The target is glucose 1-dehydrogenase 4 from Caulobacteraceae, in a sequence that may cover only one domain of the enzyme. The target sequence is: MKKAIVTGGSGLIGSGLCQALSDRGWEVASFDLKPGEGAARHIDCDVGDEQSVARAFQTLGWSALDLLVNNGGVADPVNGLLVDLSLADWRKVVDSHLTGAFLMCRSAIPLLRDGGSIVNMASTRAFMSEPETEA

The binder is a minibinder of 70 residues, and its starting sequence is: MFPGGLSLIAYQKPENGEFNPDSTLDIALEFRDKMEKKFEESGHLTVEDLVELIVEFIEKLFEQAEKERQ

Predicted structure:
């Protein structure tokens, strides 16, 4: 059985990935601050925090891995117009995503089987995820 | 001329220490092309569209790894 970790697996895209991989016979763990619904095993993890990542891999207890999907380092997209976004808010989103991907890769590579993959996702849509849901 | 979108970067661990980036690059470019086509056709991408394309991308990565093992 192939084993996958999806970061941000309780989010919009992440939950879909977890479900689709589970439907295809993968054993899936979601590394997220929020629990999800579905077949993925939830592992509580702040991917931007080095000790949280280390504890999450220890809790998971897997000695081998076939797939890591770095889907999320930010729990929620920033709502509002781009022109209203502070530089500090922007840096928080970008640094969290990049730091999270780094920490996850560093921990996952020693577990990765031959032929296994790490998939990194990058999206600008984190700032524009829900048009017209705002008051 | 496209609004922001999703990019995928994949690393695939080689079986004998010889990394071949061309195999994962071709698959990533195909994903990008499919995503761009779907966006041009409909003007948007749904969550379901993105999940389907990402899963297809993953499946192709592992199909390629299986071919290299043989």
């Amino acid at each position: 059985m192939k084993k996958a970790i999806v970061t941000g697996g309780s989010g919009l895209i992440g939950s879909g990935l977890c479900q689709a991989l589970s439907d295809r016979g993968w054993e899936v763990a979601s590394f997220d601050l929020k629990p999800g619904e579905g077949a993925a095993r939830h592992i509580d993890c702040d991917v931007g925090d080095e000790q949280s990542v280390a504890r999450a891999f220890q809790t998971l207890g897997w000695s081998a891995l076939d797939l890591l999907v770095n889907n999320g380092g930010v729990a929620d997209p920033v709502n509002g117009l781009l022109v209203d976004l502070s530089l500090a808010d922007w840096r928080k989103v970008v640094d969290s995503h990049l730091t999270g991907a780094f920490l996850m890769c560093r921990s996952a590579i020693p577990l990765l089987r031959d032929g296994g993959s790490i998939v990194n996702m990058a999206s600008t849509r984190a700032f524009m995820s829900e048009p017209e849901t705002e008051a | 001329m496209f609004p922001g979108g999703l990019s995928l970067i994949a690393y695939q661990k080689p079986e004998n220490g010889e990394f071949n980036p061309d195999s994962t690059l071709d698959i990533a470019l195909e994903f990008r092309d499919k995503m761009e086509k779907k966006f041009e056709e409909s003007g948007h991408l749904t969550v379901e569209d993105l999940v389907e394309l990402i899963v297809e991308f993953i499946e192709k990565l592992f199909e390629q790894a299986e071919k290299e093992r043989q």

None of the proteins described here has been made or assayed; the structures and the effects on binding are all computed predictions.

In the starting model, the binder's first strand lies along the target strand that runs from Ile118 to Ser123. Binder residues Ser7, Ile9 and Tyr11 form backbone hydrogen bonds with the target's Ala122, Asn120 and Ile118, and Lys13 does the same with Gly115 and Gly116. The Lys13 side chain also reaches Leu112 and forms a salt bridge with Asp114. The binder's second helix supplies most of the apolar contact: Val47, Leu50, Val51 and Ile54 meet the target's Leu12, Ile13, Gly16 and Leu17, while Phe62 sits among Lys2, Trp26, Asp66, Leu67, Gly116 and Ser117. On the same helix, Glu59 pairs with the target's Arg24. Each candidate below is compared with the parent sequence, the best design up to that point.

Relative to the parent sequence, Lys13Trp/Pro14Lys is predicted not to alter the association with the target, and the parent is retained. Lys13, on the first strand, loses its salt bridge with the target's Asp114 and its side-chain hydrogen bond to the Leu112 backbone. Trp13 keeps the backbone pairing with Gly115 and Gly116 and lies against Ile109 and Leu112. Residue 14 touches Asp114 only lightly in either form. Apolar contact from the indole plausibly offsets the lost charge pairing.

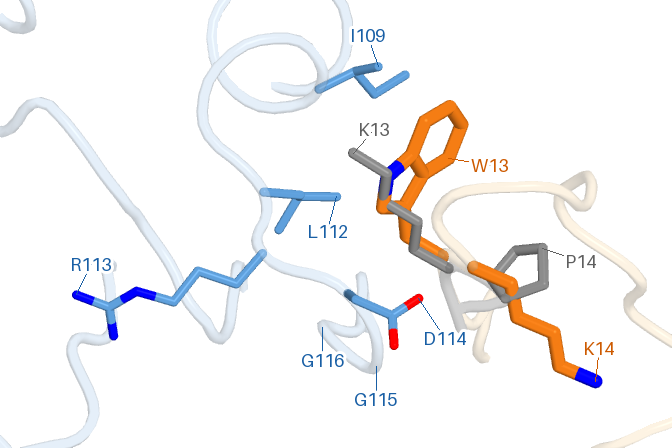
Close-up of Lys13Trp/Pro14Lys, with the old side chains in gray, the new ones in orange and the target's Ile109, Leu112, Arg113, Asp114, Gly115 and Gly116 in blue. These views use one predicted model apiece and draw its polar contacts as dashes; some don't hold up in repeat predictions, and the text doesn't count them.

Applied to the parent sequence, Leu6Lys/Leu8Phe/Leu61Arg is predicted to disfavor binding by a large margin, and it is set aside. Leu6 and Leu8, on the first strand, both rest on the target's Met121, and Leu61, on the second helix, lightly meets Ser117 and Val119. The model places none of the three new side chains reliably, so their contacts cannot be compared. Two of the mutations put a positive charge where an apolar side chain was, which probably suits this surface poorly, but the three effects cannot be separated.

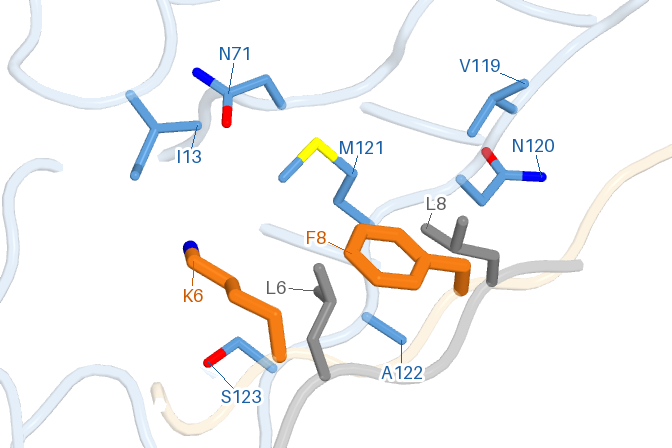
Close-up of Leu6Lys and Leu8Phe beside the target's Ile13, Asn71, Val119, Asn120, Met121, Ala122 and Ser123.

With Leu6Ile/Gln12Met/Val55Met, predicted binding improves, and all three mutations enter the parent sequence. On the second helix, Val55 reaches only the target's Arg24, whereas Met55 also covers Leu17, Ala20 and Leu21. Ile6 keeps the contact with Met121. Met12 gives up the hydrogen bond to Ser117 that Gln12 made and grazes Gly115, Gly116 and Ser117. The longer apolar side chain at position 55 is a likely contributor, though the mutations arrive together.

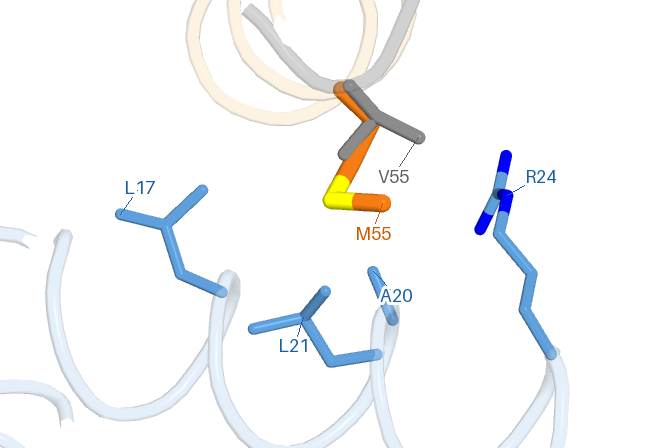
Close-up of Val55Met beside the target's Leu17, Ala20, Leu21 and Arg24.

Relative to the parent sequence, Gly5Pro/Ser7Asn/Val47Ala is predicted to leave the association with the target unchanged, and the parent stands. Pro5, in the N-terminal loop, keeps a backbone hydrogen bond with the target's Thr124 and gains one to Ser123. Asn7 preserves the strand pairing with Ala122, which depends on the backbone and not on the side chain. On the second helix, the smaller Ala47 keeps Leu12 but loses Ile13, apparently at little cost in this combination.

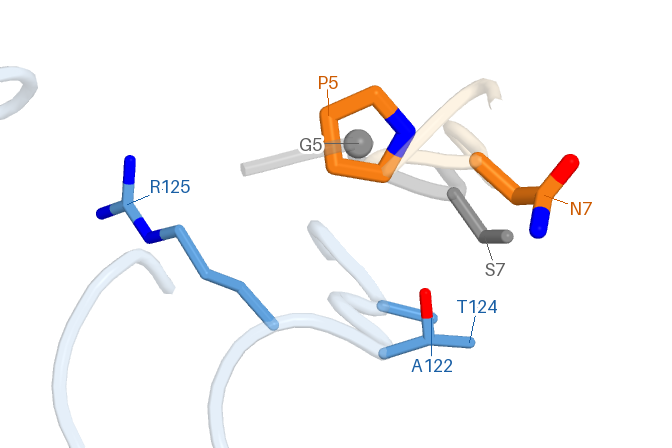
Close-up of Gly5Pro and Ser7Asn beside the target's Ala122, Thr124 and Arg125.

Applied to the parent sequence, Pro3Val/Gly5Pro/Pro14His is predicted to favor binding, and the three mutations are carried forward. The direct contacts do not account for this. Val3 exchanges the target's Met128 for a slight touch on Leu12, Pro5 loses the hydrogen bonds of Gly5 with Thr124, and His14 meets Asp114 as lightly as Pro14 did. Elsewhere, the binder's Met1 now contacts Leu12 and Phe19 contacts Ile109 and Leu112, while Lys13 no longer forms its salt bridge with Asp114. The added apolar contact may outweigh the polar losses. Gly5Pro was neutral in its earlier combination, so it cannot be given the credit.

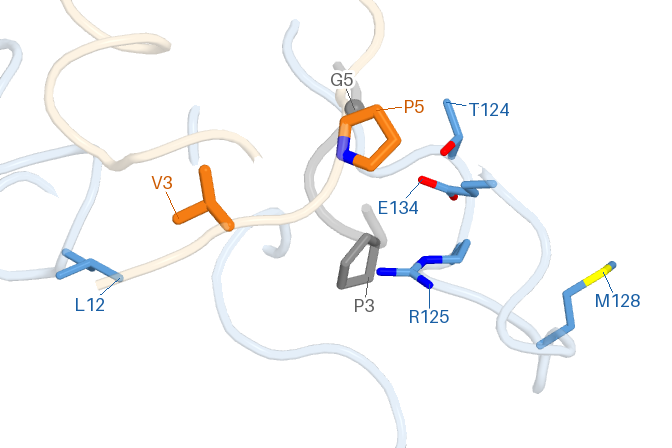
Close-up of Pro3Val and Gly5Pro beside the target's Leu12, Thr124, Arg125, Met128 and Glu134.

With Ile6Phe/Leu8Val/Ala65Leu, predicted binding weakens greatly, and the parent is kept. Phe6 makes more contact than Ile6, reaching the target's Ile13, Met121, Ala122 and Ser123. Val8, shorter than Leu8, only grazes Asn120 and Met121. On the second helix, Leu65 stays against Gly115 as Ala65 did, but the neighboring Phe62 loses Leu67. The added bulk at positions 6 and 65 may fit badly, an inference the model cannot settle.

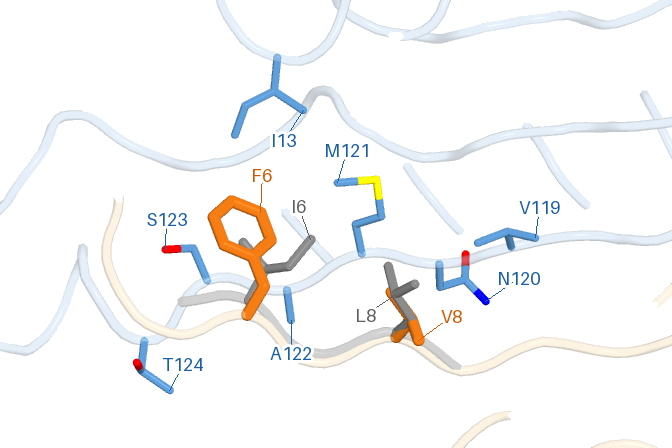
Close-up of Ile6Phe and Leu8Val beside the target's Ile13, Val119, Asn120, Met121, Ala122, Ser123 and Thr124.

Relative to the parent sequence, Met55Leu/Leu61Phe is predicted to weaken the association with the target severely, and it is not adopted. Leu55 keeps all the contacts of Met55, with the target's Ala20, Leu21 and Arg24. Phe61 retains Ser117 but not Val119. The binder's Met1 also leaves Leu12, and Phe62 leaves Leu67. These losses are small beside the predicted penalty, which the contacts therefore explain only in part.

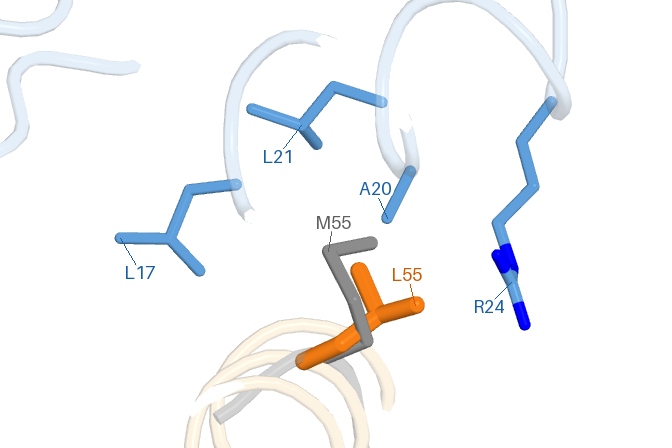
Close-up of Met55Leu beside the target's Leu17, Ala20, Leu21 and Arg24.

Applied to the parent sequence, Ile6Val/Met12Arg/Met55Val is predicted to be binding-neutral, and the parent remains in place. Val55 retreats to the target's Arg24 alone, giving up Ala20 and Leu21. Nearby on the helix, Ile58 picks up Leu21 and Trp26, which may compensate, while Val51 loses Leu17. Val6 keeps light contact with Met121, Ala122 and Ser123, and Arg12 lies against Gly115.

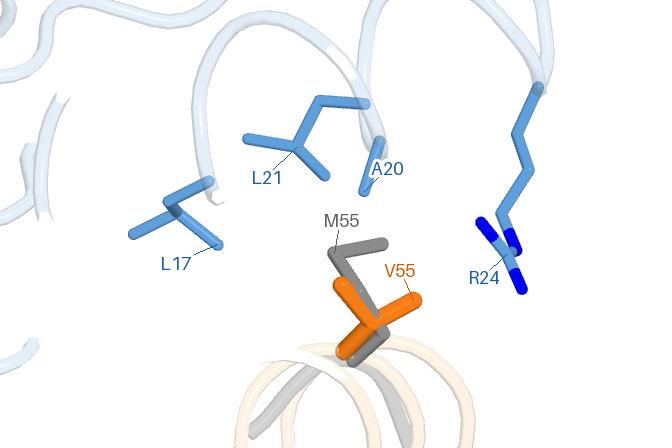
Close-up of Met55Val beside the target's Leu17, Ala20, Leu21 and Arg24.

With Phe19Leu/Leu50Asn/Phe57Met, predicted binding holds steady, and the parent is unchanged. Leu19, on the second strand, keeps the target's Ile109 but not Leu112. On the second helix, Asn50 still meets Ile13 and Met57 still meets Val119. Ile6 gains firmer contact with Ile13 and Met121, and Leu8 with Val119. A polar side chain beside Ile13 would be expected to cost something, and these gains may cover it.

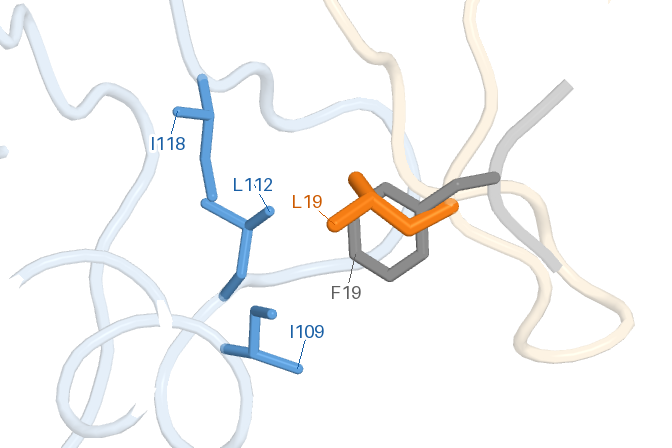
Close-up of Phe19Leu beside the target's Ile109, Leu112 and Ile118.

Relative to the parent sequence, Ile9His/Leu61Thr/Phe62Trp is predicted to weaken the association with the target by a wide margin, and it is rejected. Phe62, near the end of the second helix, touches the target's Lys2, Trp26, Asp66, Leu67 and Gly116; the larger Trp62 retains only the first three. Thr61 keeps Ser117 but not Val119. His9 preserves the backbone pairing with Asn120. The indole is possibly too large for the space that the phenyl ring fills.

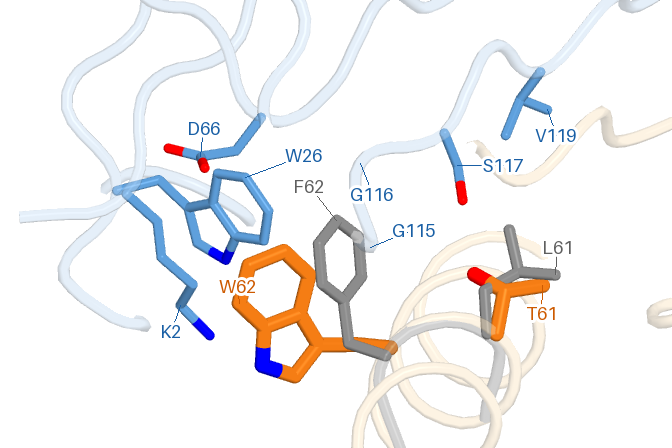
Close-up of Phe62Trp and Leu61Thr beside the target's Lys2, Trp26, Asp66, Gly115, Gly116, Ser117 and Val119.

Applied to the parent sequence, Pro5Phe/Ile9Gly/Phe19Trp is predicted to disfavor binding, and the parent is retained. Phe5 regains a backbone hydrogen bond with the target's Thr124, and Gly9 keeps the one with Asn120. Trp19, however, has no stable contact, where Phe19 met Ile109 and Leu112. Met1 also leaves Leu12, although Met55 gains Leu17. The loss of apolar contact at position 19 is a plausible factor among the three mutations.

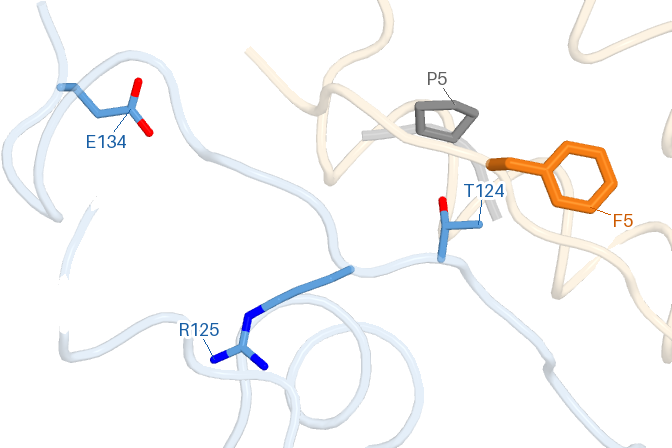
Close-up of Pro5Phe beside the target's Thr124, Arg125 and Glu134.

With Leu50Ile/Val51Ile/Ala65Trp, predicted binding weakens, and none of the mutations is kept. On the second helix, Ile50 holds the target's Ile13, Ile51 adds Ile13 to Gly16 and Leu17, and Trp65 adds Asp114 to Gly115. Phe62, meanwhile, loses Leu67 and Gly116. The large Trp65 may disturb its neighbor Phe62, so that local gains come at the expense of a broader contact.

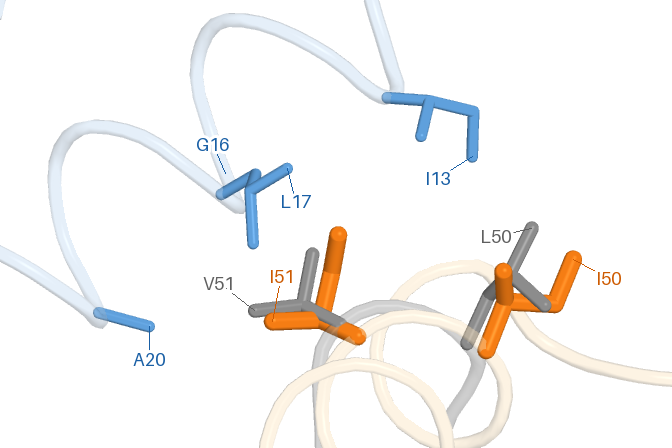
Close-up of Val51Ile and Leu50Ile beside the target's Ile13, Gly16, Leu17 and Ala20.

Relative to the parent sequence, Ile6Ala/Glu15Arg/Phe39Trp is predicted to weaken the association with the target, and the parent stands. Ala6 loses the light contact that Ile6 has with the target's Met121 and Thr124, consistent with its smaller apolar surface. Arg15 has a charge opposite to that of Asp114, yet it touches that residue less than Glu15 does. Residue 39, on the first helix, has no stable target contact before or after.

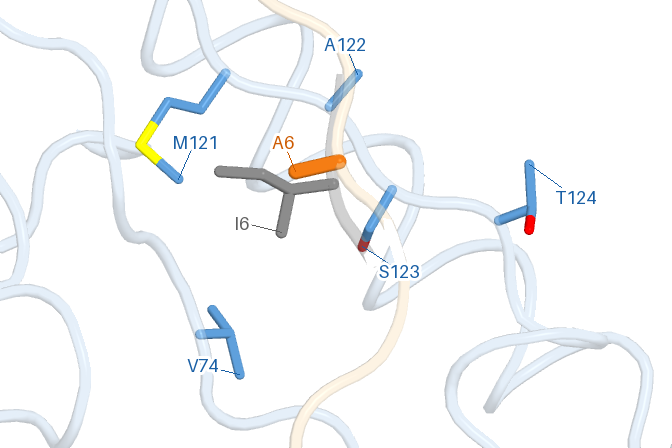
Close-up of Ile6Ala beside the target's Val74, Met121, Ala122, Ser123 and Thr124.

Applied to the parent sequence, Gly4Pro/Phe19Ile is predicted to favor binding, and both mutations join the parent. Pro4, in the N-terminal loop, lightly meets the target's Ser123 where Gly4 met Arg125. Ile19 keeps Ile109 but gives up Leu112, and Glu15 moves off Asp114. The contacts thus shrink and do not explain the gain. Proline is more rigid than glycine and may steady the loop, but this remains a conjecture.

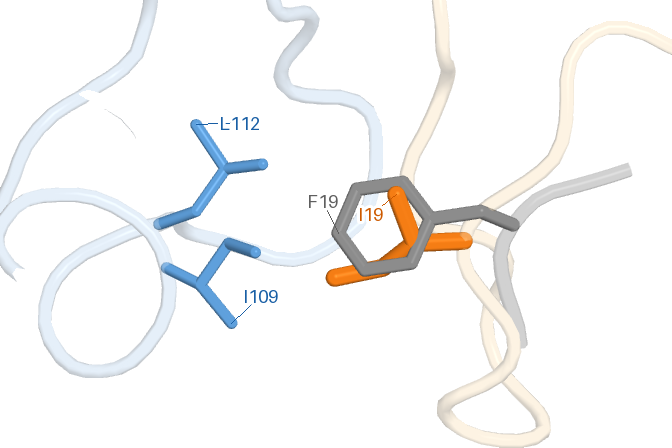
Close-up of Phe19Ile beside the target's Ile109 and Leu112.

With Pro5Leu/Lys13Arg/Ile19Leu, predicted binding holds steady, and the parent is not replaced. Arg13 keeps the backbone pairing with Gly115 and Gly116 and the side-chain hydrogen bond to the Leu112 backbone, adding another to that of Ile109. Leu5 rests on the target's Arg125, and Leu19 stays on Ile109. Glu15 forms a backbone hydrogen bond to Asp114, but its negative charge now lies close to that of the aspartate, which may offset the gains.

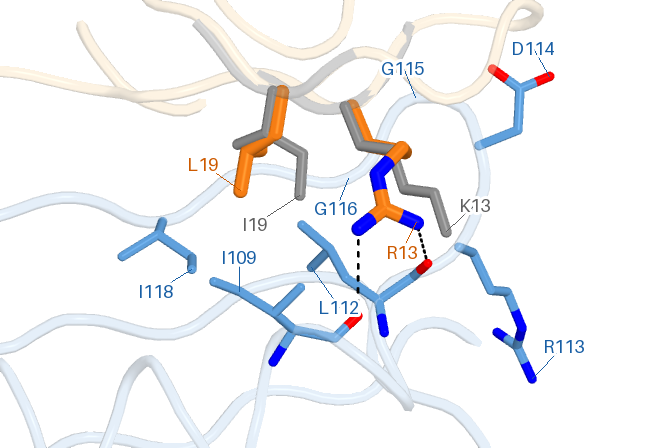
Close-up of Lys13Arg and Ile19Leu beside the target's Ile109, Leu112, Arg113, Asp114, Gly115, Gly116 and Ile118.

Relative to the parent sequence, Leu8Ile/Lys13Arg is predicted not to alter the association with the target, and the parent is kept. Arg13 again hydrogen-bonds to the backbones of the target's Ile109 and Leu112, but it leaves Asp114. Ile8 adds Val119 to the contact with Met121. Ile6 and Met12 gain contact with Met121 and Gly115, while Val51 loses Leu17. Both changes preserve the character of the side chain, which fits the small effect.

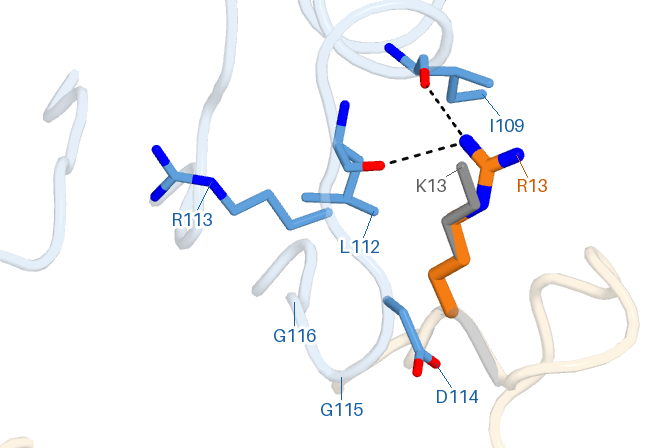
Close-up of Lys13Arg beside the target's Ile109, Leu112, Arg113, Asp114, Gly115 and Gly116.

Applied to the parent sequence, Leu8Gln/Met55Glu/Glu59Lys is predicted to disfavor binding strongly, and it is discarded. Glu55 forms a salt bridge with the target's Arg24 but abandons Ala20 and Leu21. Lys59 has no stable contact, whereas Glu59 pairs with Arg24. Gln8 touches Val119 and Met121, and the binder's Arg69 gains a hydrogen bond to the Asp114 backbone. The new salt bridge probably replaces the old one without repaying the lost apolar contact.

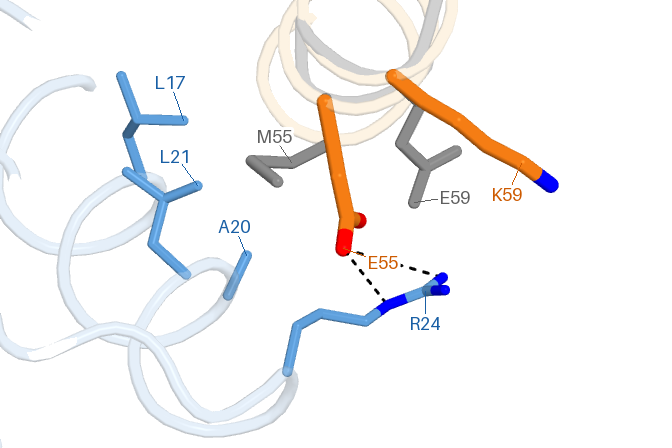
Close-up of Met55Glu and Glu59Lys beside the target's Leu17, Ala20, Leu21 and Arg24.

With Tyr11Ile/His14Leu/Phe62Ile, predicted binding weakens greatly, and the parent remains. Ile62 keeps only the target's Lys2 and Trp26, losing Asp66, Leu67 and Gly116, as expected of a smaller side chain. Ile11 retains the backbone pairing with Ile118, and Leu14 still brushes Asp114. Lys13 leaves Asp114, Ile19 leaves Ile109, and Glu15 moves close to the like-charged Asp114.

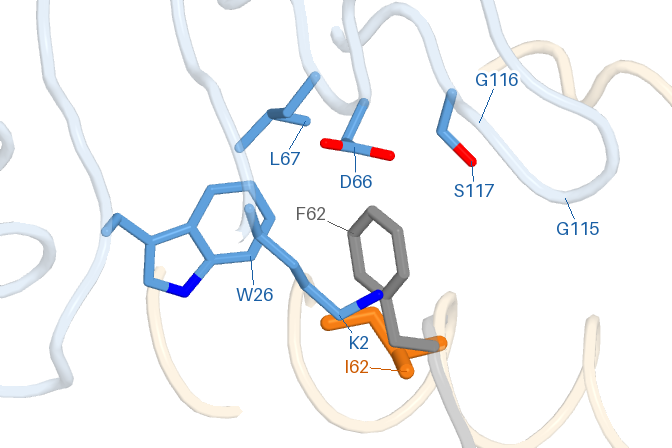
Close-up of Phe62Ile beside the target's Lys2, Trp26, Asp66, Leu67, Gly115, Gly116 and Ser117.

Relative to the parent sequence, Pro4Gly/Leu50Asn/Leu61Met is predicted to weaken the association with the target, and the parent is retained. Gly4 has no stable contact where Pro4 lightly met the target's Ser123. Asn50 still reaches Ile13, and Met61 still brushes Ser117 and Val119. Ile6 and Ala10 even gain contacts, so the contact pattern does not explain the decline. Leu50Asn was neutral in an earlier combination, which leaves its share uncertain.

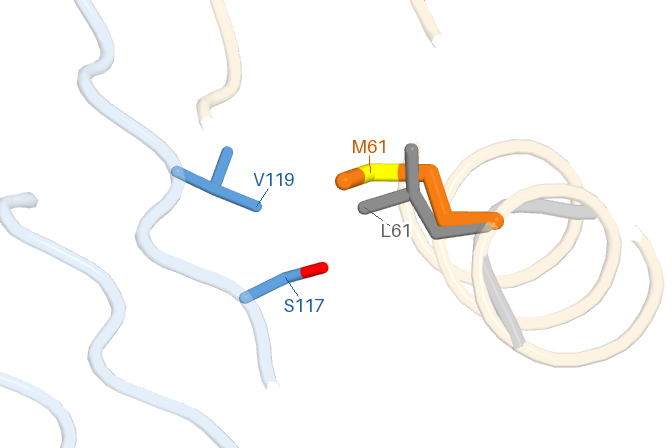
Close-up of Leu61Met beside the target's Ser117 and Val119.

The best design overall is the parent sequence carrying Pro3Val, Gly4Pro, Gly5Pro, Leu6Ile, Gln12Met, Pro14His, Phe19Ile and Val55Met, and its predicted binding is far better than that of the starting design. Its sequence is: MFVPPISLIAYMKHENGEINPDSTLDIALEFRDKMEKKFEESGHLTVEDLVELIMEFIEKLFEQAEKERQ

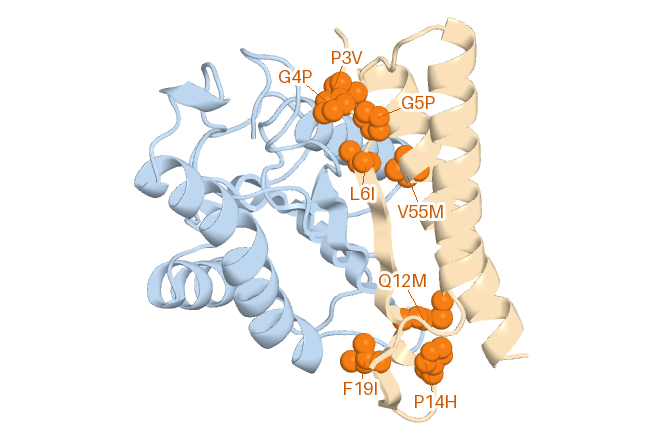
The whole final complex, with the target in pale blue, the binder in pale orange and the side chains that differ from the start as orange spheres.

Taken together, the predictions favor a binder that pairs its first strand with the target's Ile118 to Ala122 and lays an apolar helix beside it. Binder positions 7, 9 and 11 contribute mainly through the backbone, and their pairing survives every substitution modelled there. Position 13 accepts lysine, arginine or, in one combination, tryptophan. Position 6 appears to want a medium-sized apolar side chain: isoleucine and valine serve, whereas lysine, phenylalanine and alanine occur only in weaker candidates. At position 8, leucine or isoleucine is the safer choice.

On the second helix, positions 47, 50, 51, 54 and 55 cover the target's Leu12 to Arg24 with largely apolar side chains. Methionine at 55 has the best support, although valine is neutral in one combination. Glutamate at 59 pairs with Arg24, and the predictions advise against reversing its charge. Phenylalanine at 62 looks best left alone, since both a larger and a smaller replacement lose contacts in much weaker candidates. The small alanine at 65 and the leucine at 61 are also better kept, because every change there falls in a losing combination. At position 19, isoleucine or leucine is favored over tryptophan. Prolines at 4 and 5 accompany predicted gains that the contacts do not explain. Most of these mutations were modelled in groups, so the lessons for single positions remain provisional.